Mutations in a nanobody designed against an ABM domain-containing protein

The target is an ABM domain-containing protein, with the sequence: MISITAIIKSKQENIEQVRNMVHHLVTETRKEDACIRYDLHTAENVFIIWEEWKDQAGLDIHNNQSYLQDFITKSETLTASPIQVYKTIQSL

The starting nanobody, numbered sequentially along its chain rather than by an antibody scheme, is: QVQLQESGGGSVQPGGSLTLSCAASGYTVSRYPTGWFRQAPGKENEGVAAIGGSSGITTYADSVKGRFTISRDNAKDTVYLRMNSLKPEDTAIYYCASIQLNYIGGQLRYYWGQGTQVTVSS

Predicted complex (target, then binder):
């Protein structure tokens, strides 16, 4: 099981567009068989996603999805900073 | 090994045009998104334009829409940024980057070029 936290910080003027893009991303990602968890949390212009994946093979399939690559492409001019992605281990 | 090399920077008067090139090796430009970014003195790095991997979709920062065009030549593994109607505020070091979904260490990876200077002044 692979745990990932993604943090997406929108430019203030782009919040609604980024929100819509993130909602679409979540909807499509949850359809993938290897996706155990894809939980979105939002604080103003910050979108935080906690992800759990069955294995690396499933995550590799996700990373090659066109909808994810399109999301990343569109976000590069909409976000205030580069998207942060952390592979995590539960500490407590 | 992923490598990117920018070229085509230089000095130009306001209203002028430049075309930047980003030659890629170690990957195919149609597989991963490629972006152009810029950093002016004392400012944070900002995304200027990006082109999607397989889809070829494009996006632009509002400050450059209608003036800049991103494109690519898949046969040459090269991404271009055509910059028209240049303004003094476009002065910056311009970088291209490959944005790869390779979670080495569990993080997205940006492979940066070395940068090319664009100066817009009279």
């Amino acid at each position: 099981m692979i745990s990932i936290t993604a943090i997406i910080k929108s430019k203030q003027e782009n919040i609604e567009q980024v929100r819509n893009m993130v909602h679409h991303l979540v909807t499509e990602t949850r359809k993938e068989d290897a996706c155990i968890r894809y939980d979105l949390h939002t604080a103003e212009n910050v979108f935080i996603i906690w992800e759990e994946w069955k294995d690396q093979a499933g995550l590799d399939i996700h990373n090659n999805q066109s909808y994810l690559q399109d999301f990343i492409t569109k976000s590069e001019t909409l976000t205030a900073s580069p998207i942060q992605v952390y592979k995590t281990i539960q500490s407590l | 090994q992923v490598q990117l090399q920018e070229s085509g920077g230089g000095s130009v008067q306001p209203g002028g045009s430049l075309t930047l090139s980003c030659a890629a090796s170690g990957y195919t430009v149609s597989r991963y998104p490629t972006g152009w970014f810029r950093q002016a003195p004392g400012k944070e790095n900002e995304g200027v334009a990006a082109i999607g991997g397989s889809s070829g979709i494009t996006t632009y920062a509002d400050s450059v829409k209608g003036r800049f065009t991103i494109s690519r030549d898949n046969a040459k593994d090269t991404v271009y940024l055509r910059m028209n109607s240049l303004k003094p505020e476009d002065t910056a070091i311009y970088y291209c980057a490959s944005i790869q979904l390779n979670y080495i260490g569990g993080q997205l990876r940006y492979y940066w070029g070395q940068g090319t200077q664009v100066t817009v002044s009279s």

All structures and effects described here are computed predictions, plausible but not verified by measurement.

The first variant combines Y32N and P33I in the binder's CDR1. Y32 grazes target Q69, and P33 lies lightly against target Q69, I72 and T73. If tested, the pair should come out behind the starting sequence, which remains the working design. The model finds no reliable binding position for the variant. The rigid proline or the aromatic tyrosine may help shape CDR1, but their effects cannot be separated.

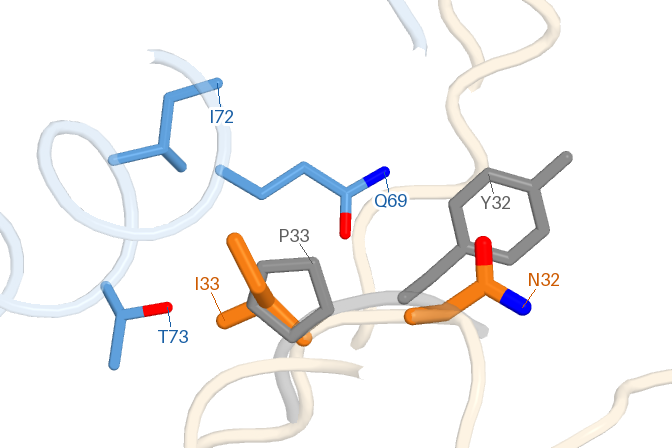
Y32N and P33I laid onto the earlier pose near target Q69, I72 and T73, with old side chains in gray, new ones in orange and target residues in blue. These views use one predicted model apiece and draw its polar contacts as dashes; the text counts only contacts that most of the models share.

The next variant pairs Y32R with I51R in CDR2. The original residues only brush the target, Y32 at Q69 and I51 at T73. Introducing both arginines is predicted to decrease affinity, and they are not kept. R32 hydrogen-bonds to target N64, R51 stays marginal, and binder E46 gains a salt bridge to target K11. These contacts do not explain the decline.

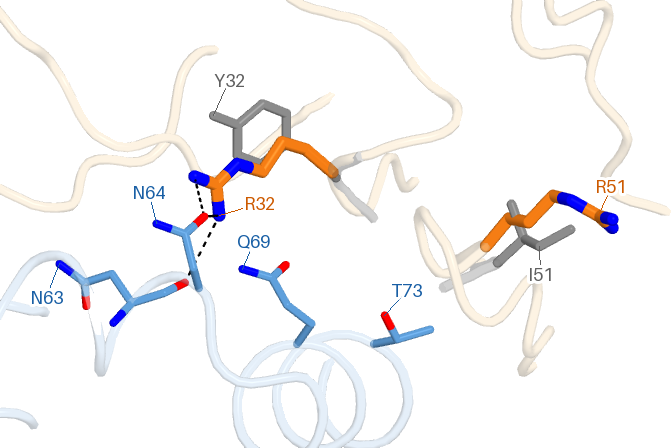
Y32R and I51R with target N63, N64, Q69 and T73.

L101P alters a CDR3 leucine that rests against target N63, L68, Q69 and I72 and forms a backbone hydrogen bond to N63. Compared with the working design, it is predicted to reduce affinity. No dependable pose emerges. Proline lacks both leucine's reach and a backbone NH, and it restricts the loop, so it probably fits this site poorly. L101 stays.

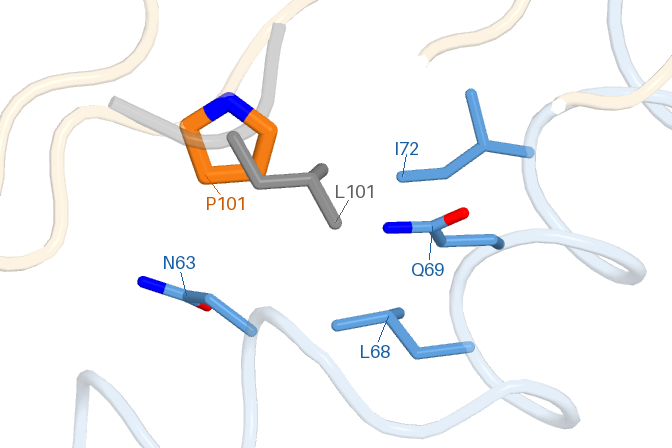
L101P laid onto the earlier pose, with target N63, L68, Q69 and I72.

G52Y replaces a CDR2 glycine that just reaches target T73. The mutation greatly weakens predicted binding and is dropped. The model cannot place the variant with confidence. A likely reason is that the glycine lets CDR2 lie close to the target helix, leaving no room for a ring.

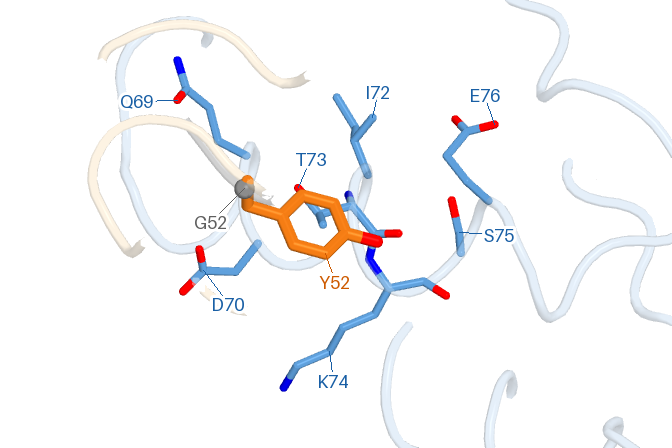
G52Y laid onto the earlier pose, beside the target helix from Q69 to E76.

Y103A shortens a CDR3 tyrosine that packs against target L59, N63 and V85. In predicted binding, the variant is improved, and it becomes the working design. A103 makes no stable contact, but binder Y110 gains a hydrogen bond to the backbone of target I83. The salt bridge from binder E46 to target K11 also appears, while binder A50 leaves target E76. Removing the ring may let CDR3 settle more comfortably, a reminder that a residue in contact is not necessarily helping.

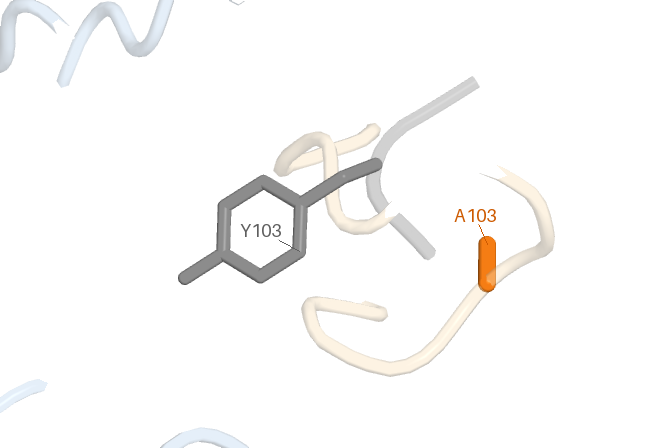
Y103A, with the old binder laid onto the new pose and no target residue close enough to draw.

G52Y is then applied to the design carrying A103, where the glycine still skims target T73. If tested, this variant should fall far behind the working design. Again the pose is unresolved, which suggests that the change in CDR3 has opened no space beside CDR2. G52 is retained.

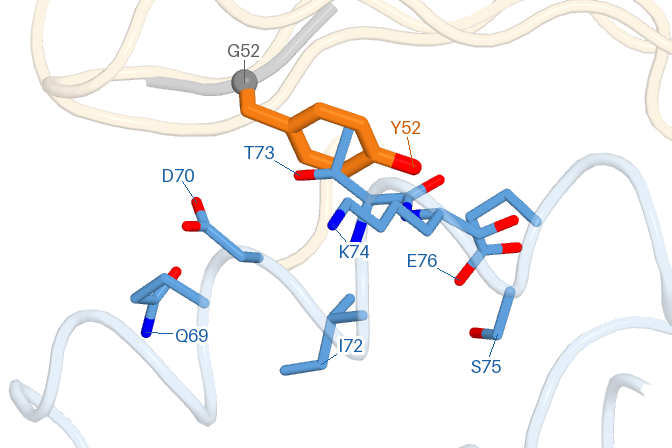
G52Y in the A103 background, laid onto the earlier pose beside target Q69 to E76.

N102P and I104G are made together in CDR3. N102 hydrogen-bonds to target N64, while I104 has no lasting contact. Introducing the pair is predicted to increase affinity, and both are carried forward. P102 only brushes target D60, but the backbone of G104 hydrogen-bonds to it. Binder Q107 now rests on target Y86, and binder L108 forms a backbone-to-backbone bond with target V85, although binder L101 leaves target I72. Proline and glycine may together favor a turn that lays the loop along the target strand, but neither is tested alone.

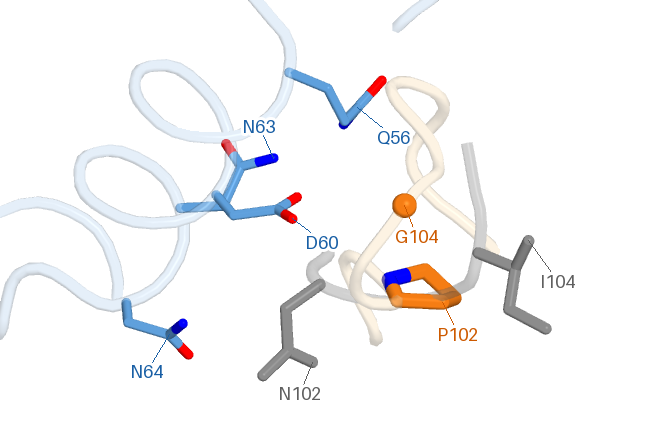
N102P and I104G with target Q56, D60, N63 and N64.

G104A is combined with Y110T, also in CDR3. G104 bonds to target D60, while Y110 packs on target E76 and P82 and hydrogen-bonds to E76 and the I83 backbone. Compared with the working design, the pair is predicted to reduce affinity sharply and is not kept. Neither new residue holds a stable contact. Threonine is probably too short to stand in for tyrosine, and alanine may disfavor a turn that glycine allows. Either could account for the loss.

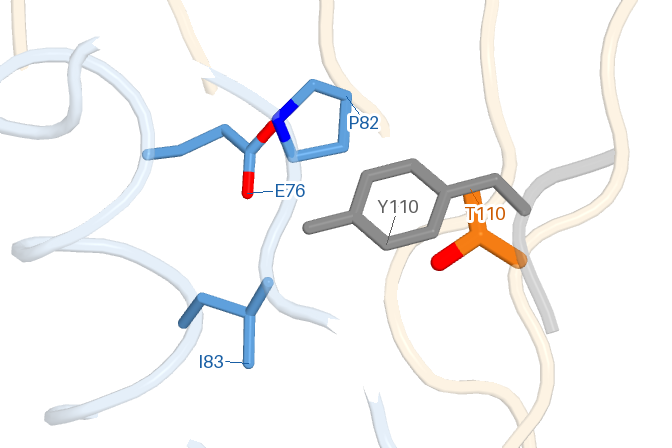
The Y110T site of the double variant, with target E76, P82 and I83.

Y110L changes that tyrosine alone, with its contacts to target E76, P82 and I83. It greatly weakens modelled binding, so Y110 stays. The nanobody adopts a different pose, with L110 against target T73. Leucine is hydrophobic but cannot hydrogen-bond through its side chain, and threonine has a hydroxyl but little reach. The site appears to need the combination that tyrosine offers.

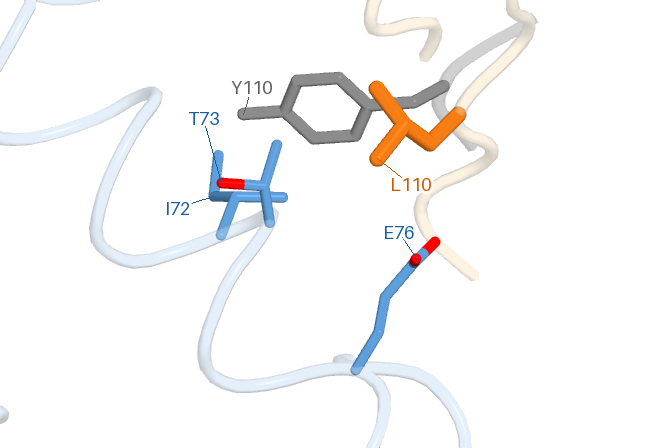
Y110L, with the old binder laid onto the new pose, near target I72, T73 and E76.

I57F replaces a CDR2 isoleucine that lies across target D70, T73 and K74. Predicted binding is impaired, and the mutation is dropped. F57 touches only K74, and the backbone bond between binder L108 and target V85 disappears. A flat ring seems to fit this helical surface less well than a compact, branched side chain.

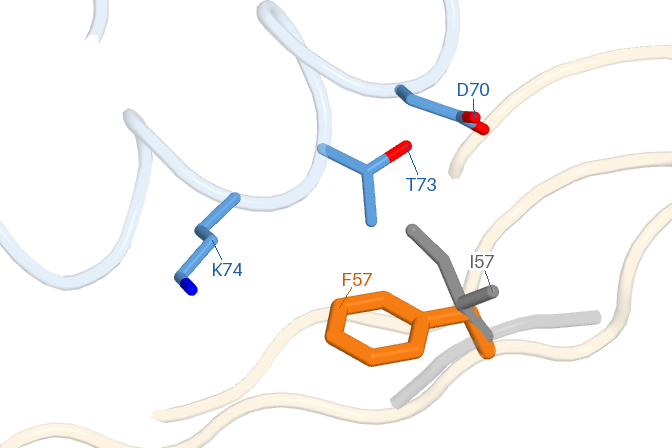
I57F with target D70, T73 and K74.

The next variant joins A50T in CDR2 with G105L in CDR3. A50 sits against target T73, and the backbone of G105 hydrogen-bonds to target Q56. If tested, it should come out far behind the working design, which is retained. T50 still meets T73, but L105 only grazes target Q56 and K87. Binder S55 and I57 lose target D70, and binder T59 trades its bond to target T77 for one to the T73 backbone. Added bulk at either site may displace the loops, and a new salt bridge from binder E44 to target K9 does not appear to compensate.

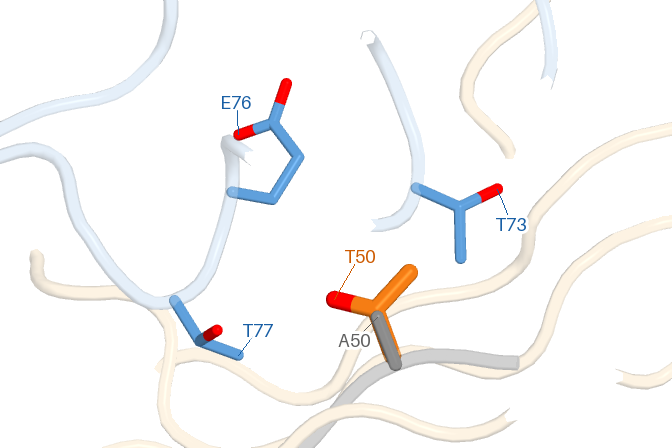
The A50T site of the double variant, with target T73, E76 and T77.

L108G removes a CDR3 side chain that packs on target I83 and V85, at a residue whose backbone also bonds to V85. Introducing it is predicted to decrease affinity greatly, and L108 is kept. G108 scarcely reaches V85, and binder G104 and G105 lose their bonds to target D60 and Q56, though binder P33 and F37 gain packing elsewhere. The leucine probably anchors the loop on a hydrophobic patch, so its removal is felt several residues away.

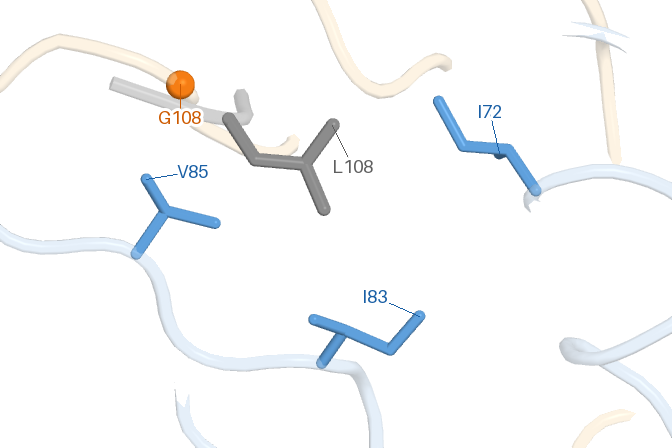
L108G with target I72, I83 and V85.

I57M is paired with G106R in CDR3. I57 covers target D70, T73 and K74, while G106 lies loosely near target I4, L59, V85, Y86 and K87. Compared with the working design, the pair is predicted to reduce affinity sharply and is discarded. M57 keeps the isoleucine's contacts. R106 packs on K87, bringing like charges together, and binder Q107 loses target Y86 and K87. Repulsion is a plausible cause, although a cost from the more flexible methionine cannot be excluded.

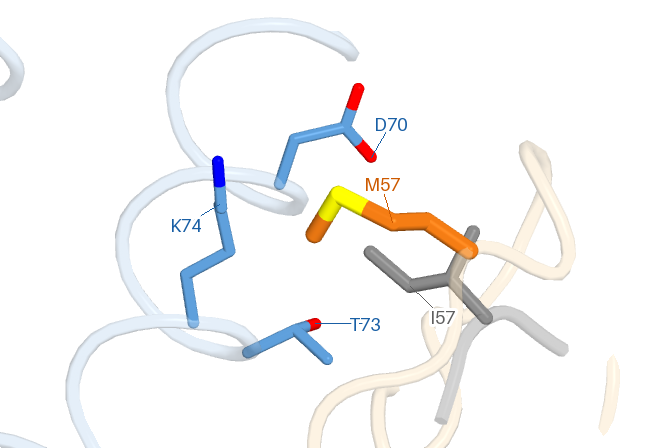
The I57M site of the double variant, with target D70, T73 and K74.

Q107Y and L108D change neighbors in CDR3. Q107 rests on target Y86 and K87, and L108 holds target I83 and V85. Together the mutations greatly weaken predicted binding, and neither is kept. Y107 retains Y86, but D108 finds no stable partner, and binder A50 and I57 lose their packing on target T73. A carboxylate is ill suited to a hydrophobic patch, which fits the result for L108G, though the share due to Y107 is unknown.

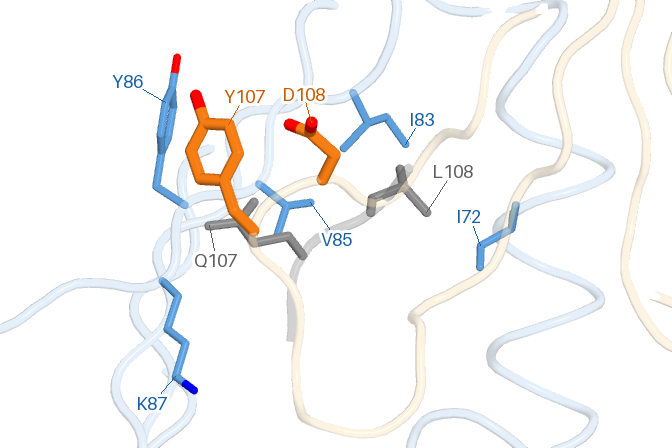
Q107Y and L108D with target I72, I83, V85, Y86 and K87.

G52D puts an acidic side chain at the CDR2 glycine that skims target T73. In predicted binding, the variant is severely impaired, and G52 stays. The nanobody shifts to another pose, where D52 packs on target N64 and lies near the like charge of target D60. As with tyrosine, the original pose probably has no space for the side chain, and the alternative brings an unfavorable charge pairing.

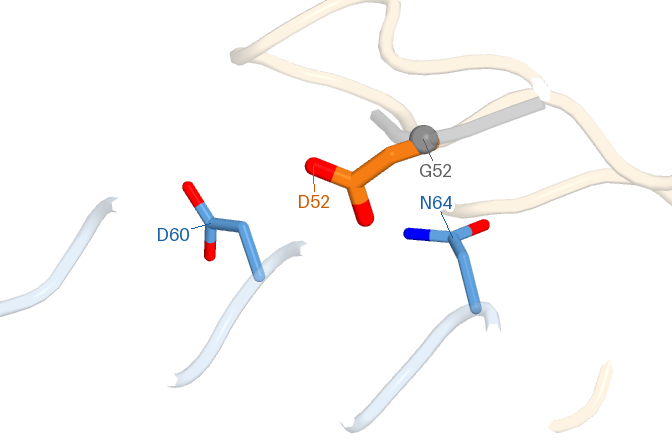
G52D, with the old binder laid onto the new pose, near target D60 and N64.

G106Y replaces the CDR3 glycine lying loosely near target I4, L59 and V85 to K87. If tested, it should come out ahead, and it becomes the working design. Y106 packs on K87, while binder Q107 gives up its packing to hydrogen-bond with the target V85 backbone. Binder A50 and L101 regain target E76 and I72, respectively, and the salt bridge from binder E46 to target K11 is lost. An uncharged ring can probably lie along the lysine's aliphatic stem without the repulsion that arginine brings.

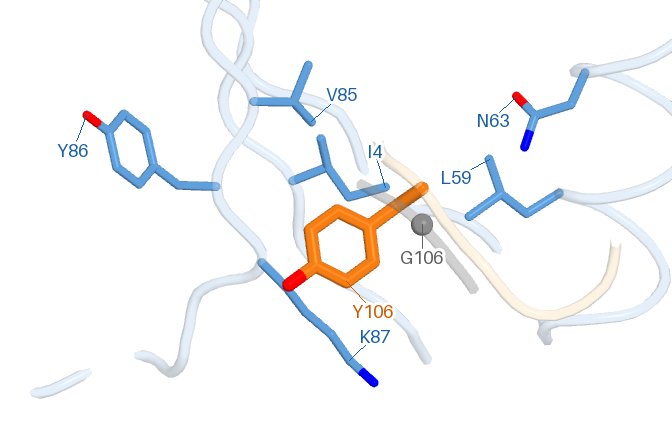
G106Y with target I4, L59, N63, V85, Y86 and K87.

Y106F removes the hydroxyl from the tyrosine resting on target K87. Introducing it is predicted to leave affinity about unchanged, and the working design keeps Y106. F106 packs on target V85, Y86 and K87. The benefit at this position therefore seems to come from the ring, with little owed to the hydroxyl.

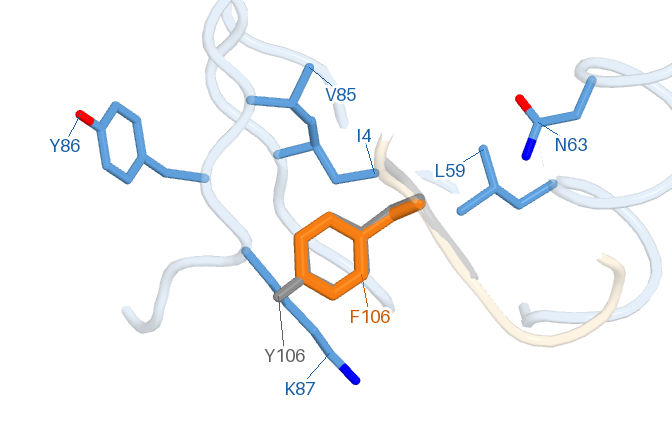
Y106F with target I4, L59, N63, V85, Y86 and K87.

G52H places a histidine at the CDR2 glycine beside target T73. Compared with the working design, it is predicted to reduce affinity greatly and is dropped. H52 packs on target S66, Q69 and D70 and hydrogen-bonds to Q69. However, binder S55 and I57 lose D70, and binder P33 loses T73. The side chain seems to make its own contacts by pushing its neighbors off the helix, consistent with the lack of room inferred for tyrosine and aspartate.

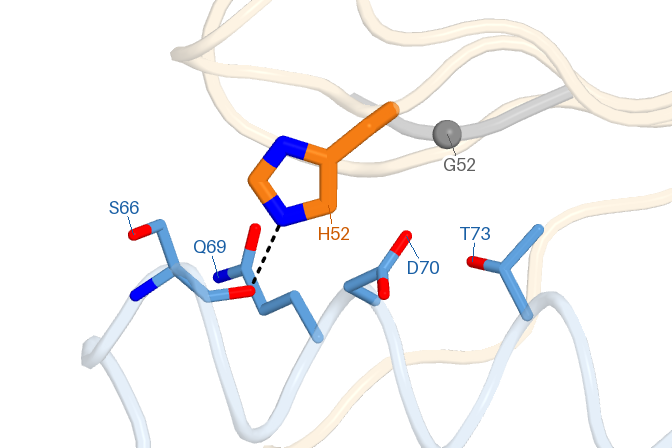
G52H with target S66, Q69, D70 and T73.

S55Y replaces a CDR2 serine that hydrogen-bonds to target D70. It leaves predicted binding essentially unchanged, and S55 is retained. Y55 has no stable contact, binder T59 loses its packing on target T73, and binder Q107 gains packing on target V85. The serine's bond thus appears dispensable, perhaps because water can readily replace it.

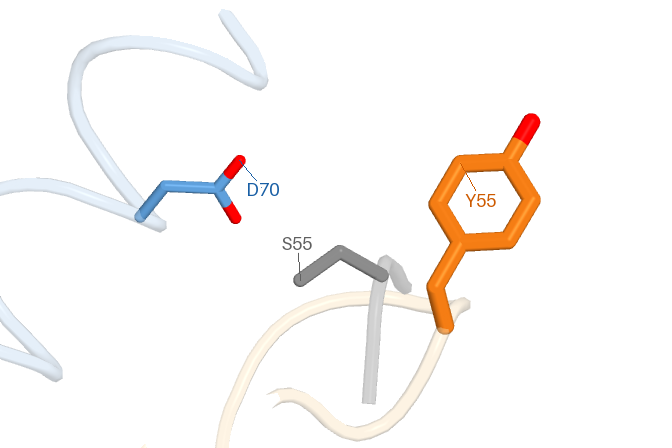
S55Y with target D70.

The best design overall carries N102P, Y103A, I104G and G106Y, all in CDR3. It is predicted to bind far better than the starting nanobody, with a confidently modelled interface. Its sequence is: QVQLQESGGGSVQPGGSLTLSCAASGYTVSRYPTGWFRQAPGKENEGVAAIGGSSGITTYADSVKGRFTISRDNAKDTVYLRMNSLKPEDTAIYYCASIQLPAGGYQLRYYWGQGTQVTVSS

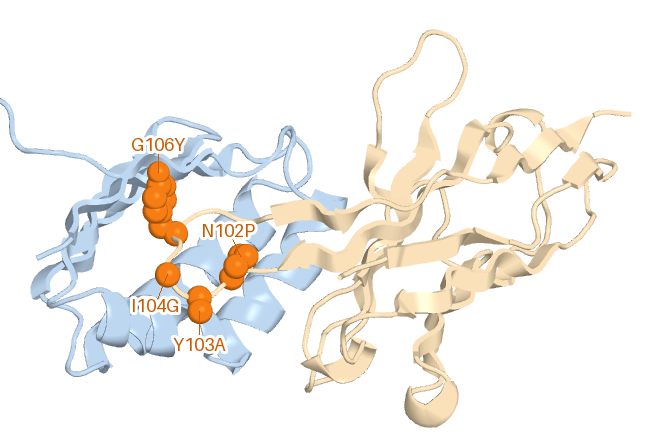
The final complex, with the target in pale blue, the binder in pale orange and the side chains that differ from the start as orange spheres.

Against this target, the predictions favor a binder that lies close to the helix spanning D70 to T77 while CDR3 reaches the strand from V85 to K87. On the helix, they favor glycine at binder position 52 and a compact hydrophobic residue at 57. Binder A50 and T59 complete this surface, with T59 bonding to target T77. Binder Y110 appears to need both its reach and its hydroxyl to engage target E76, whereas position 55 accepts serine or tyrosine.

In CDR3, the predictions favor leucine at 101 against target N63 and I72, and leucine at 108 against target I72 and I83. Between them they favor the proline, alanine and glycines of 102 to 105, with the glycine backbones bonding to target D60, Q56 and N63, followed by an uncharged aromatic ring at 106 against target K87. They disfavor every side chain tried at 52, a ring at 57, proline at 101, tyrosine at 103, and loss of the leucine at 108 or the tyrosine at 110. Positive charge at 106 and negative charge at 108 also look unfavorable, though each is seen only alongside another mutation.